# Editing a minibinder against acyloxyacyl hydrolase

The target is acyloxyacyl hydrolase from Alphaproteobacteria, possibly a single domain of it.

Target sequence: MGGMKKILCALLISSVMATAKAETNPFFNGYDNQFAINFGWGVDDGFLIPAPVRWVPFIMLHAQYSQPTEFFRLPARKSLNIIQTLGSGKSRGWHWDKYTIPIVTLSEDVILAHGKNWYFYSGLAVGMQLQQNERIGSKLLFGFKLGSGYKLSECTNLELFAQHYSNGNTAPENHSYAFFGAGITYNF

Starting binder sequence: DEKEERRRKKKKIFEAILEAVRRAYERAIRRAAAGGSSDETELTIRKLDAILFHATMFYLIVD

Folding the sequences together gives this model.
């Protein structure tokens, strides 16, 4: 392939990337920053969809700051997340009050589909819980998230999501934390 | 045994996603060959690539 053809290929690839960047990012609706407050309800088996959903006395409060990015040249958000879990009592053989723990993660959520007022995304996270325990035996955590959003206004979105945290079997104790949740995002 | 059942279910979900993604790639290529939009085809391929990556991460990290 001659040098001219290589230059043309590079220009074509750049054109596709520029076109993708020209689209408004559905998370941000033209804004450069997003803050979100999320609330999650704990389940013992949140990502095994065919299995019965078993609610546990375990919740999360989740503050999220995000900025626009791209992933595979799709609209995405990169986020810093501060999570406080809150557990109460014993249920299903686990002492949930012992899993009241701060968690900090970095995450990236990518838009997989969207329309005029809605979007659907998946996300990955990596971070740490402050203290390991018999449910997750490492401070290291990975996260996987599926979610959808609805635009309430140009600066406010409502989101519903399923969030999973585990350590990817980097330690033997890996029984996960899982949540179904909702949140409000504010773009600015 | 419960742990093994979860792993088996996870593997079945992953394999189903892979097959669905494969079929979706084929449909996108056929639509492009039949005169479909090249921009829509490119966007579809990007989405399938992202789905495949996230499905792989799901398989590796979700227990």
């Amino acid at each position: 392939m001659g040098g001219m053809k290589k230059i043309l290929c590079a220009l074509l690839i750049s054109s596709v990337m520029a076109t993708a960047k020209a689209e408004t990012n559905p998370f941000f609706n033209g804004y450069d920053n997003q803050f979100a407050i999320n609330f999650g309800w704990g389940v013992d088996d949140g990502f095994l969809i065919p299995a019965p959903v078993r609610w546990v006395p375990f919740i999360m409060l989740h503050a999220q700051y995000s900025q626009p990015t791209e992933f595979f040249r799709l609209p995405a958000r990169k986020s810093l997340n501060i999570i406080q879990t809150l557990g109460s009592g014993k249920s299903r053989g686990w002492h949930w009050d012992k899993y009241t723990i701060p968690i900090v993660t970095l995450s990236e959520d990518v838009i997989l589909a969207h329309g005029k007022n809605w979007y659907f995304y998946s996300g990955l996270a990596v971070g740490m819980q402050l203290q390991q325990n018999e449910r997750i035996g490492s401070k290291l955590l990975f996260g996987f998230k599926l979610g959808s959003g609805y635009k309430l206004s140009e600066c406010t979105n409502l989101e519903l999501f399923a969030q999973h945290y585990s350590n990817g079997n980097t330690a033997p104790e890996n029984h996960s934390y899982a949540f179904f949740g909702a949140g409000i995002t504010y773009n600015f | 045994d419960e742990k093994e059942e979860r792993r088996r279910k996870k593997k079945k979900i992953f394999e189903a996603i892979l097959e669905a993604v494969r079929r979706a790639y084929e449909r996108a290529i056929r639509r492009a060959a039949a005169g479909g939009s090249s921009d829509e085809t490119e966007l579809t391929i990007r989405k399938l690539d992202a789905i495949l990556f996230h499905a792989t991460m799901f398989y590796l990290i979700v227990d």

All structures here are computer models, and the effects on binding are predicted from their interfaces rather than measured.

## Mutant 1: V62Y

V62Y is predicted to be neutral. In the binder's C-terminal tail, V62 rests against target F144 and H164. Tyrosine keeps H164 but exchanges F144 for target I49. One hydrophobic partner replaces another, which may be why the larger ring brings no advantage. The starting design remains the parent sequence.

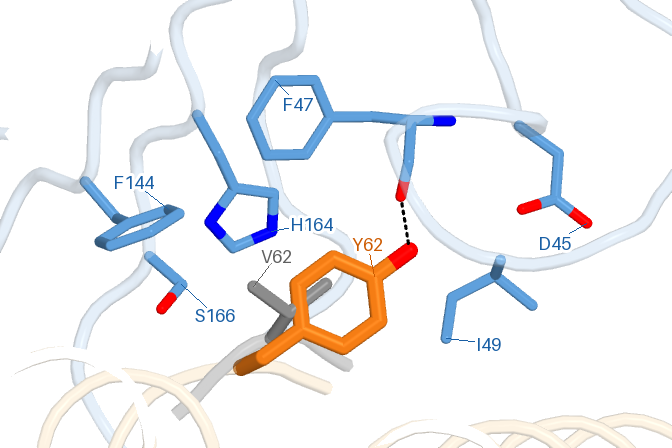
V62Y near target I49, F144 and H164, with the old side chain in gray, the new one in orange and target residues in blue. In every panel, a dashed line is a polar contact in that particular model; the discussion ignores those that don't recur across predictions.

## Mutant 2: A50S

A50S is expected to hurt, and is dropped. Both alanine and serine at this position in the binder's second helix lie against target F72, and binder H54 even adds contacts with target F71 and V110. The likely cost is chemical: serine brings a hydroxyl up to an aromatic surface without gaining a hydrogen bond to the target.

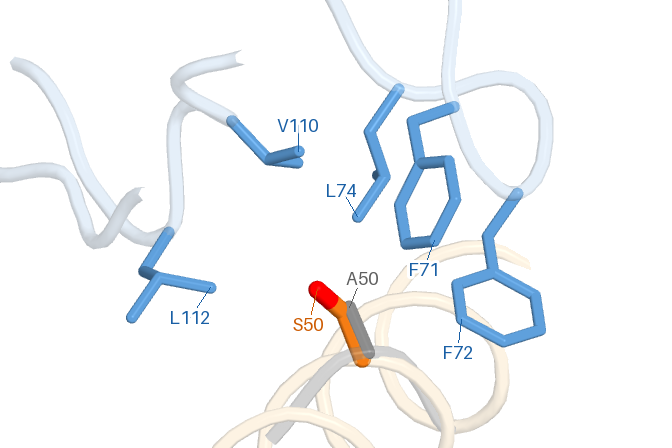
A50S beside target F71, F72 and L74.

## Mutant 3: K9L + R46F + H54T

K9L + R46F + H54T is predicted to destabilize the complex severely. In the binder's first helix, leucine reaches target I49, where K9 only grazed target P50 and A51. In the second, F46 still lies against target R73 and L74, but lacks arginine's hydrogen bond to the R73 backbone. T54 keeps the hydrogen bond to target S122 while trading G123 and L124 for F144.

The binder shifts, and its E42 loses a salt bridge to target R73. Removing the like-charge pairing of binder R46 with target R73 is evidently not enough to compensate, though no single edit can be blamed. The parent sequence stands.

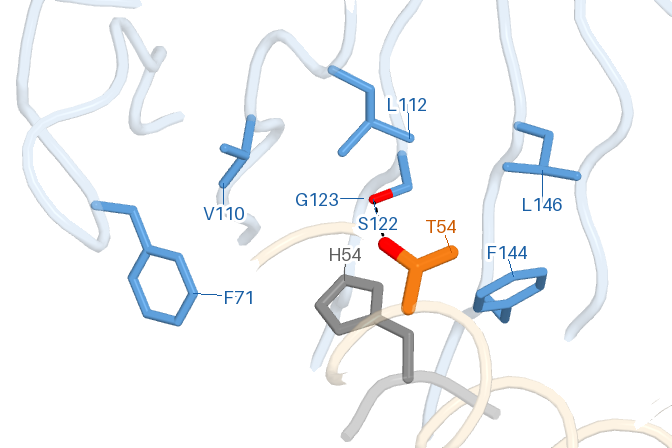
H54T among target S122, G123 and F144.

## Mutant 4: R6M + A50L + F53Y

The prediction for R6M + A50L + F53Y is strongly deleterious. No reliable binding arrangement emerges, so only the old contacts can guide an explanation. Methionine cannot replace the salt bridge from binder R6 to target D45. Binder A50 and F53 both meet target F72, and enlarging them together may crowd that aromatic patch. These causes cannot be separated, and the mutant is discarded.

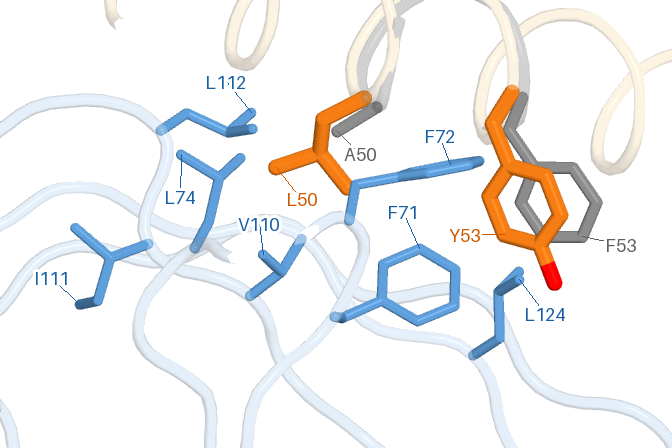
F53Y and A50L near target F71, F72 and L124, with the mutant laid onto the earlier design's pose.

## Mutant 5: F53V

F53V is predicted to be beneficial. Phenylalanine in the binder's second helix contacts target F71, F72 and L124, while valine keeps the aromatic partners and gives up L124. Binder A50 now reaches target F71, binder H54 reaches target V110, and binder D63 hydrogen-bonds to target N174. A compact hydrophobic side chain plausibly lets the helix settle better against the target's rings. This mutant becomes the parent sequence.

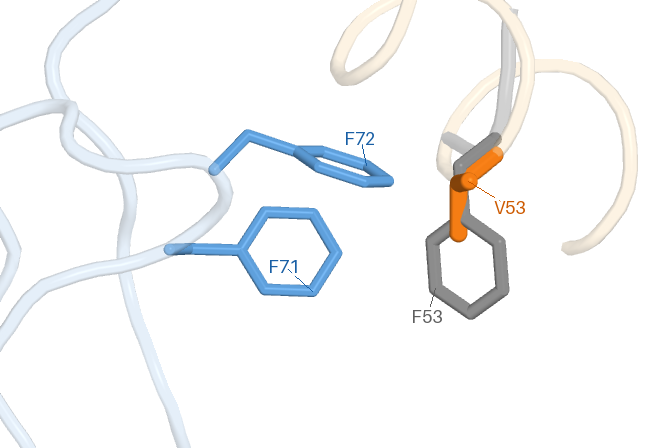
F53V against target F71 and F72, with the old binder laid onto the new pose.

## Mutant 6: I29R + K47L + L48A

I29R + K47L + L48A is expected to help. Position 29, in the binder's first helix, has no lasting target contact with either side chain. In the second helix, K47 lies against target V16, L74 and L112 and hydrogen-bonds to the backbone of target S15 and L112. Leucine retains only the packing on L74 and L112, a nonpolar setting that may suit it better than a charged lysine. Shortening binder L48 to alanine removes its contact with target V16.

Elsewhere, binder E2 gains a salt bridge to target R54, and binder I61 and V62 reach target G143 and L48, respectively. Binder I51 leaves target L112, and the tail's hydrogen bond to target N174 disappears. Credit belongs to the combination, and all three edits join F53V in the parent sequence.

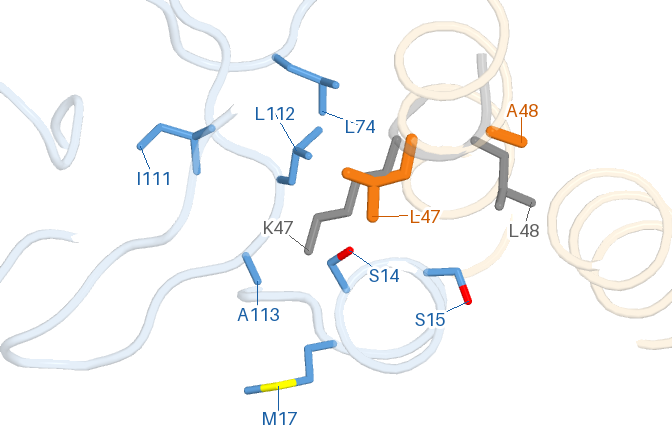
K47L and L48A near target S15, L74 and L112.

## Mutant 7: L43W + R46W + H54Q

L43W + R46W + H54Q is predicted to be very harmful. Binder L43 only skims the target, whereas tryptophan spreads across target T19, A20, K21, L74 and P75. W46 stays against target R73 and L74 but loses the backbone hydrogen bond, and the salt bridge from binder E42 to R73 goes too. Q54 preserves the hydrogen bond to target S122 but leaves G123.

As in mutant 3, an aromatic at binder position 46 accompanies the loss of polar links to target R73, although both mutants also change H54. The added packing does not rescue this one, and it is set aside.

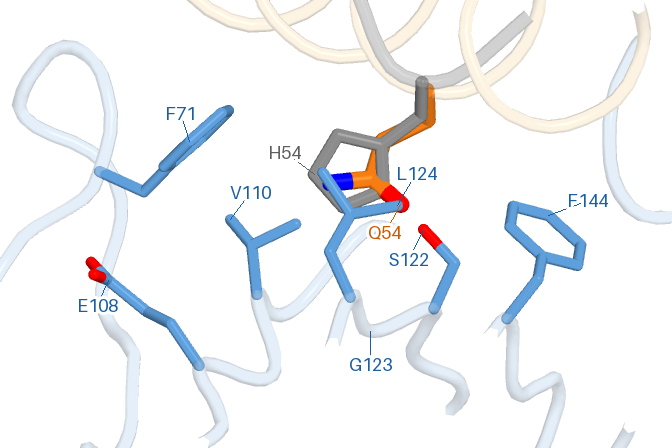
H54Q beside target V110, S122, G123 and L124.

## Mutant 8: R27E

Reversing a charge with R27E is predicted to be harmless. R27, in the binder's first helix, only brushes target V16, and glutamate has no persistent partner. Among small changes elsewhere, binder R6 swaps its salt bridge with target D45 for a hydrogen bond to that residue's backbone. Position 27 seems too peripheral for its charge to matter, and the parent sequence is unchanged.

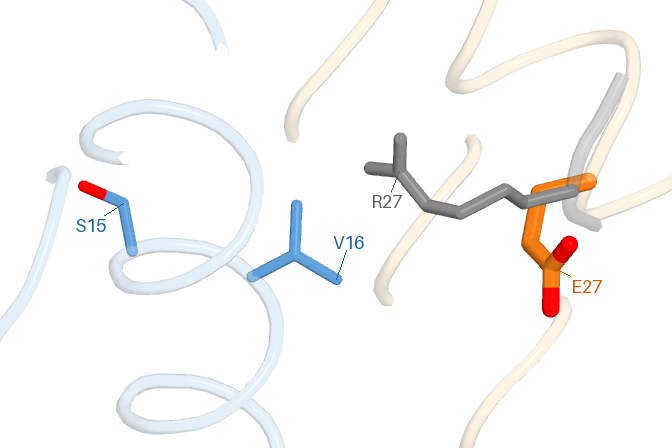
R27E near target S15 and V16.

## Mutant 9: T56Y

T56Y is expected neither to help nor to hurt. Although it belongs to the binder's second helix, neither threonine nor tyrosine engages the target consistently. Binder I61 adds a contact with target F144, but the new ring itself finds no target surface to cover. The edit is not kept.

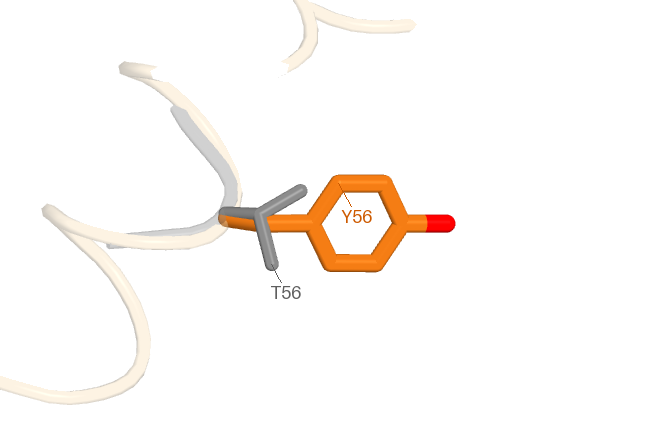
T56Y, with no target residue close enough to be drawn.

## Mutant 10: S37D

A neutral result is predicted for S37D. It lies in the loop joining the binder's helices, where neither serine nor aspartate makes a stable target contact. The added charge probably just faces solvent, and the parent sequence keeps serine.

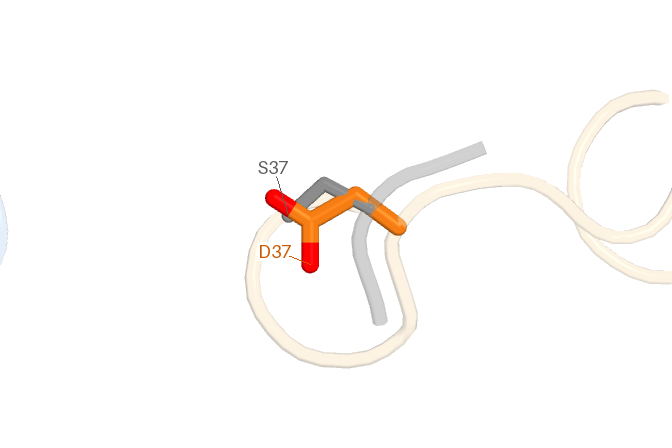
S37D, with no target residue within drawing range.

## Mutant 11: S38P

S38P is predicted to leave the complex about as stable as before. Position 38 begins the binder's second helix, a place where proline is often tolerated, and has no regular target partner before or after. The distant hydrogen bond from binder D63 to target N174 returns without an evident benefit. The edit is not carried forward.

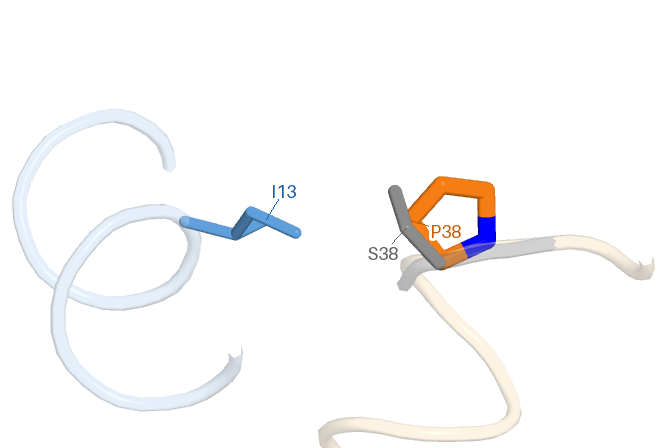
S38P near target I13, with the old binder laid onto the new pose.

## Mutant 12: R27W + H54Y + D63W

R27W + H54Y + D63W is expected to hurt badly, and the mutant is rejected. Its placement on the target is too uncertain to read contacts from. In the parent sequence, binder R27 and D63 touch the target only lightly, while H54 fits against target V110, S122, G123 and L124 and hydrogen-bonds to S122. Forcing a longer ring into that site is a plausible cause, but the tryptophans may contribute.

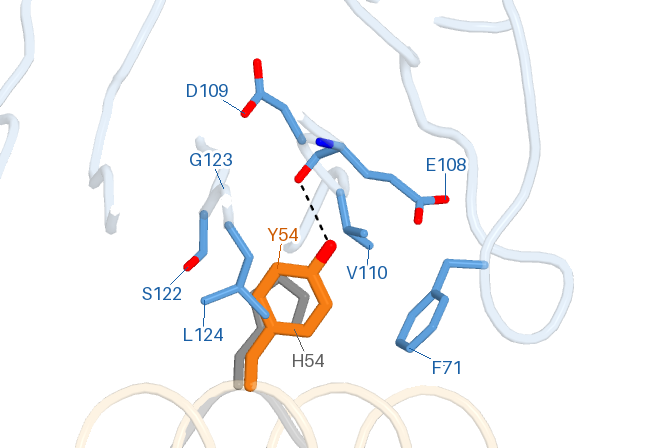
H54Y near target V110, S122, G123 and L124.

## Mutant 13: F58W

F58W is predicted to be neutral. Late in the binder's second helix, F58 lies against target I49 and F144. Tryptophan keeps F144, leaves I49 and hydrogen-bonds to the backbone of target L48. Binder K9 meanwhile loses its hydrogen bond to the target P50 backbone. Gains and losses appear to balance, so either aromatic serves, and phenylalanine stays.

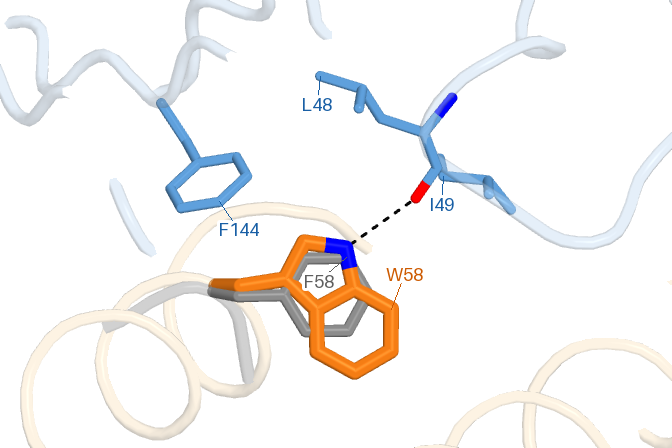
F58W beside target L48, I49 and F144.

## Mutant 14: V62S

V62S is predicted to be harmless. Binder V62 now contacts target L48, I49, F144 and H164, and serine gives up this packing for glancing contacts. The binder shifts, bringing its F58 onto target H164 and letting the backbone of its I61 hydrogen-bond to target G168 and N174. These new interactions may offset the loss. With no net gain, valine is retained.

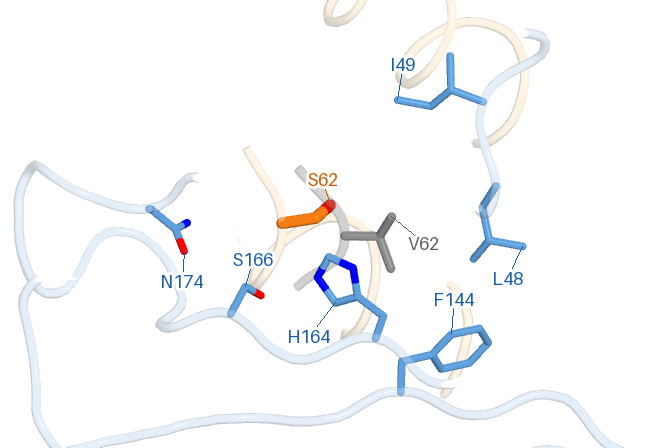
V62S near target I49, F144, H164 and N174.

## Mutant 15: I13W

I13W is predicted to destabilize the complex. I13, in the binder's first helix, sits at the fringe of target L48, I49 and P50. Tryptophan presses against target M4, K5, L8 and I49, but binder R46 loses its hydrogen bond to the target R73 backbone, binder I61 leaves target G143, and binder V62 trades target L48 for F47. The bulky ring may gain local contact at the expense of the overall fit. It is not adopted.

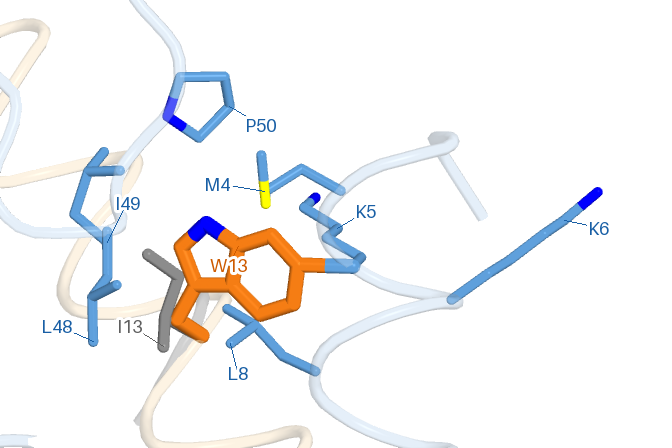
I13W among target M4, K5, L8 and I49.

## Mutant 16: L60I

L60I is expected to make little difference. Near the end of the binder's second helix, both isomers merely graze target G168. Binder R46 loses its hydrogen bond to the target R73 backbone here too, so that loss alone is unlikely to explain the earlier setbacks. The parent sequence keeps leucine.

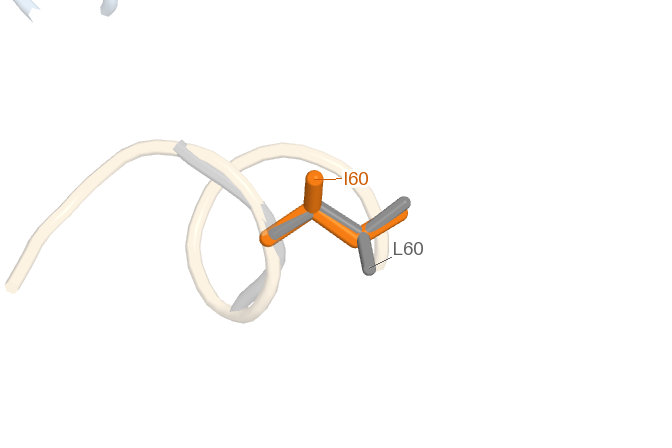
L60I, with no target residue near enough to be shown.

## Mutant 17: F58H + L60Y + D63E

F58H + L60Y + D63E is predicted to be highly deleterious. Binder H58 keeps target F144 but loses I49, Y60 finds no steady partner, and E63 gains a hydrogen bond to target N169. Binder I61 and V62 also lose target G143 and L48, respectively. Tryptophan at position 58 leaves target I49 without a penalty, so histidine's smaller, more polar ring is a likelier problem than that lost contact. Its effect is not isolated, however, and none of the edits is kept.

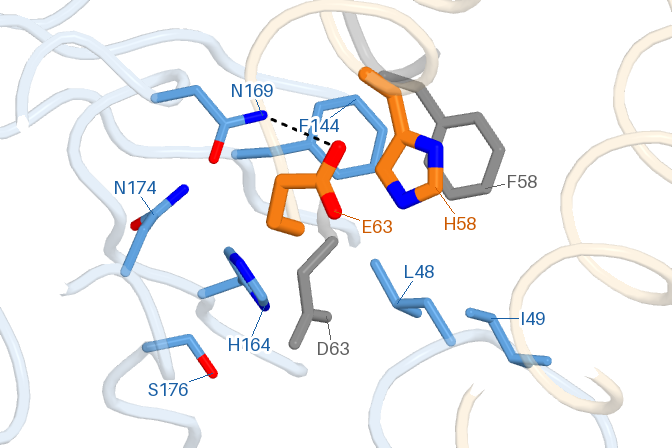
D63E and F58H near target I49, F144 and N169.

## Mutant 18: I13M + L43R + V62Y

I13M + L43R + V62Y is predicted to do substantial harm. Binder M13 settles against target L48, while R43 loses leucine's light contact around target M17, A18, T19 and L74. Y62 leaves target L48 and F144, keeps I49 and H164, and adds packing and a backbone hydrogen bond with target F47. The binder shifts, and its L47 comes away from target L74. V62Y alone is neutral in the starting design, which points toward the other edits or their combination in this background. The parent sequence stands.

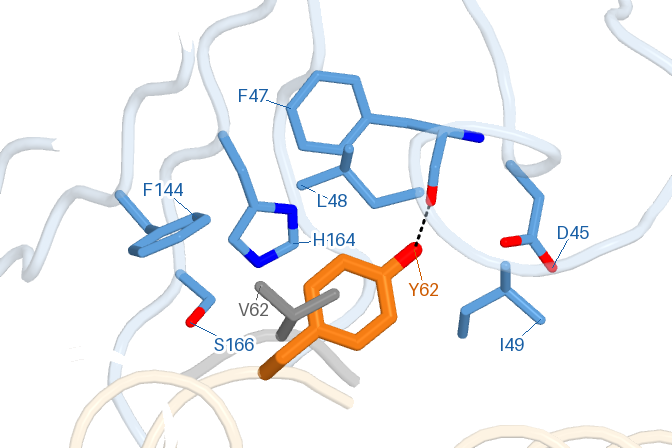
V62Y near target F47, I49, F144 and H164.

## The final design

The best design is mutant 6, carrying I29R + K47L + L48A + F53V. It is predicted to bind far better than the starting design, with a confidently modelled interface.

Final binder sequence: DEKEERRRKKKKIFEAILEAVRRAYERARRRAAAGGSSDETELTIRLADAILVHATMFYLIVD

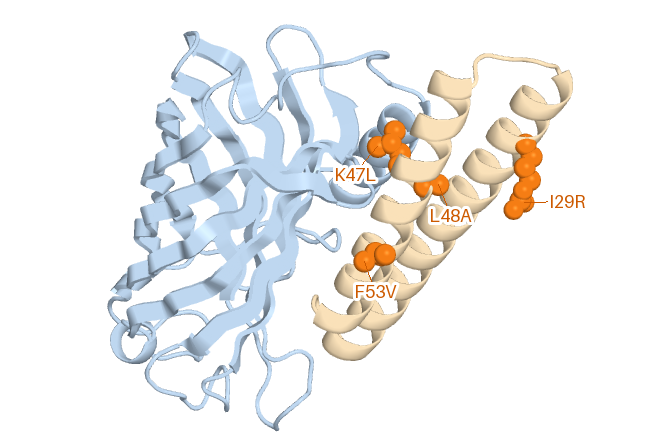
The final complex, with the target in pale blue, the binder in pale orange and side chains that differ from the start as orange spheres.

## What this target wants from a binder

The predictions favor a largely hydrophobic helix face laid across the target's strands. Binder L47 covers target L74 and L112, while small, nonpolar A50 and V53 fit the patch formed by target F71 and F72. Binder H54 combines packing with a hydrogen bond to target S122. Further along, binder M57 meets target L124, phenylalanine or tryptophan at position 58 meets F144, and I61 meets F142 and G143. The binder's tail is more forgiving, accepting valine, tyrosine or serine at position 62.

Polar contacts flank this face. Binder E2, R6 and E42 form salt bridges with target R54, D45 and R73, respectively, and binder R46 lies along R73. Single edits at binder positions 27, 37, 38, 56 and 60 offer no predicted gain.

The predictions argue against serine at binder position 50 and tryptophan at 13. They also disfavor replacing H54, putting aromatics at 46 or putting histidine at 58, though that evidence comes only from combined edits. Overall, they favor side chains that fit the existing surface over bulk added to reach more of it.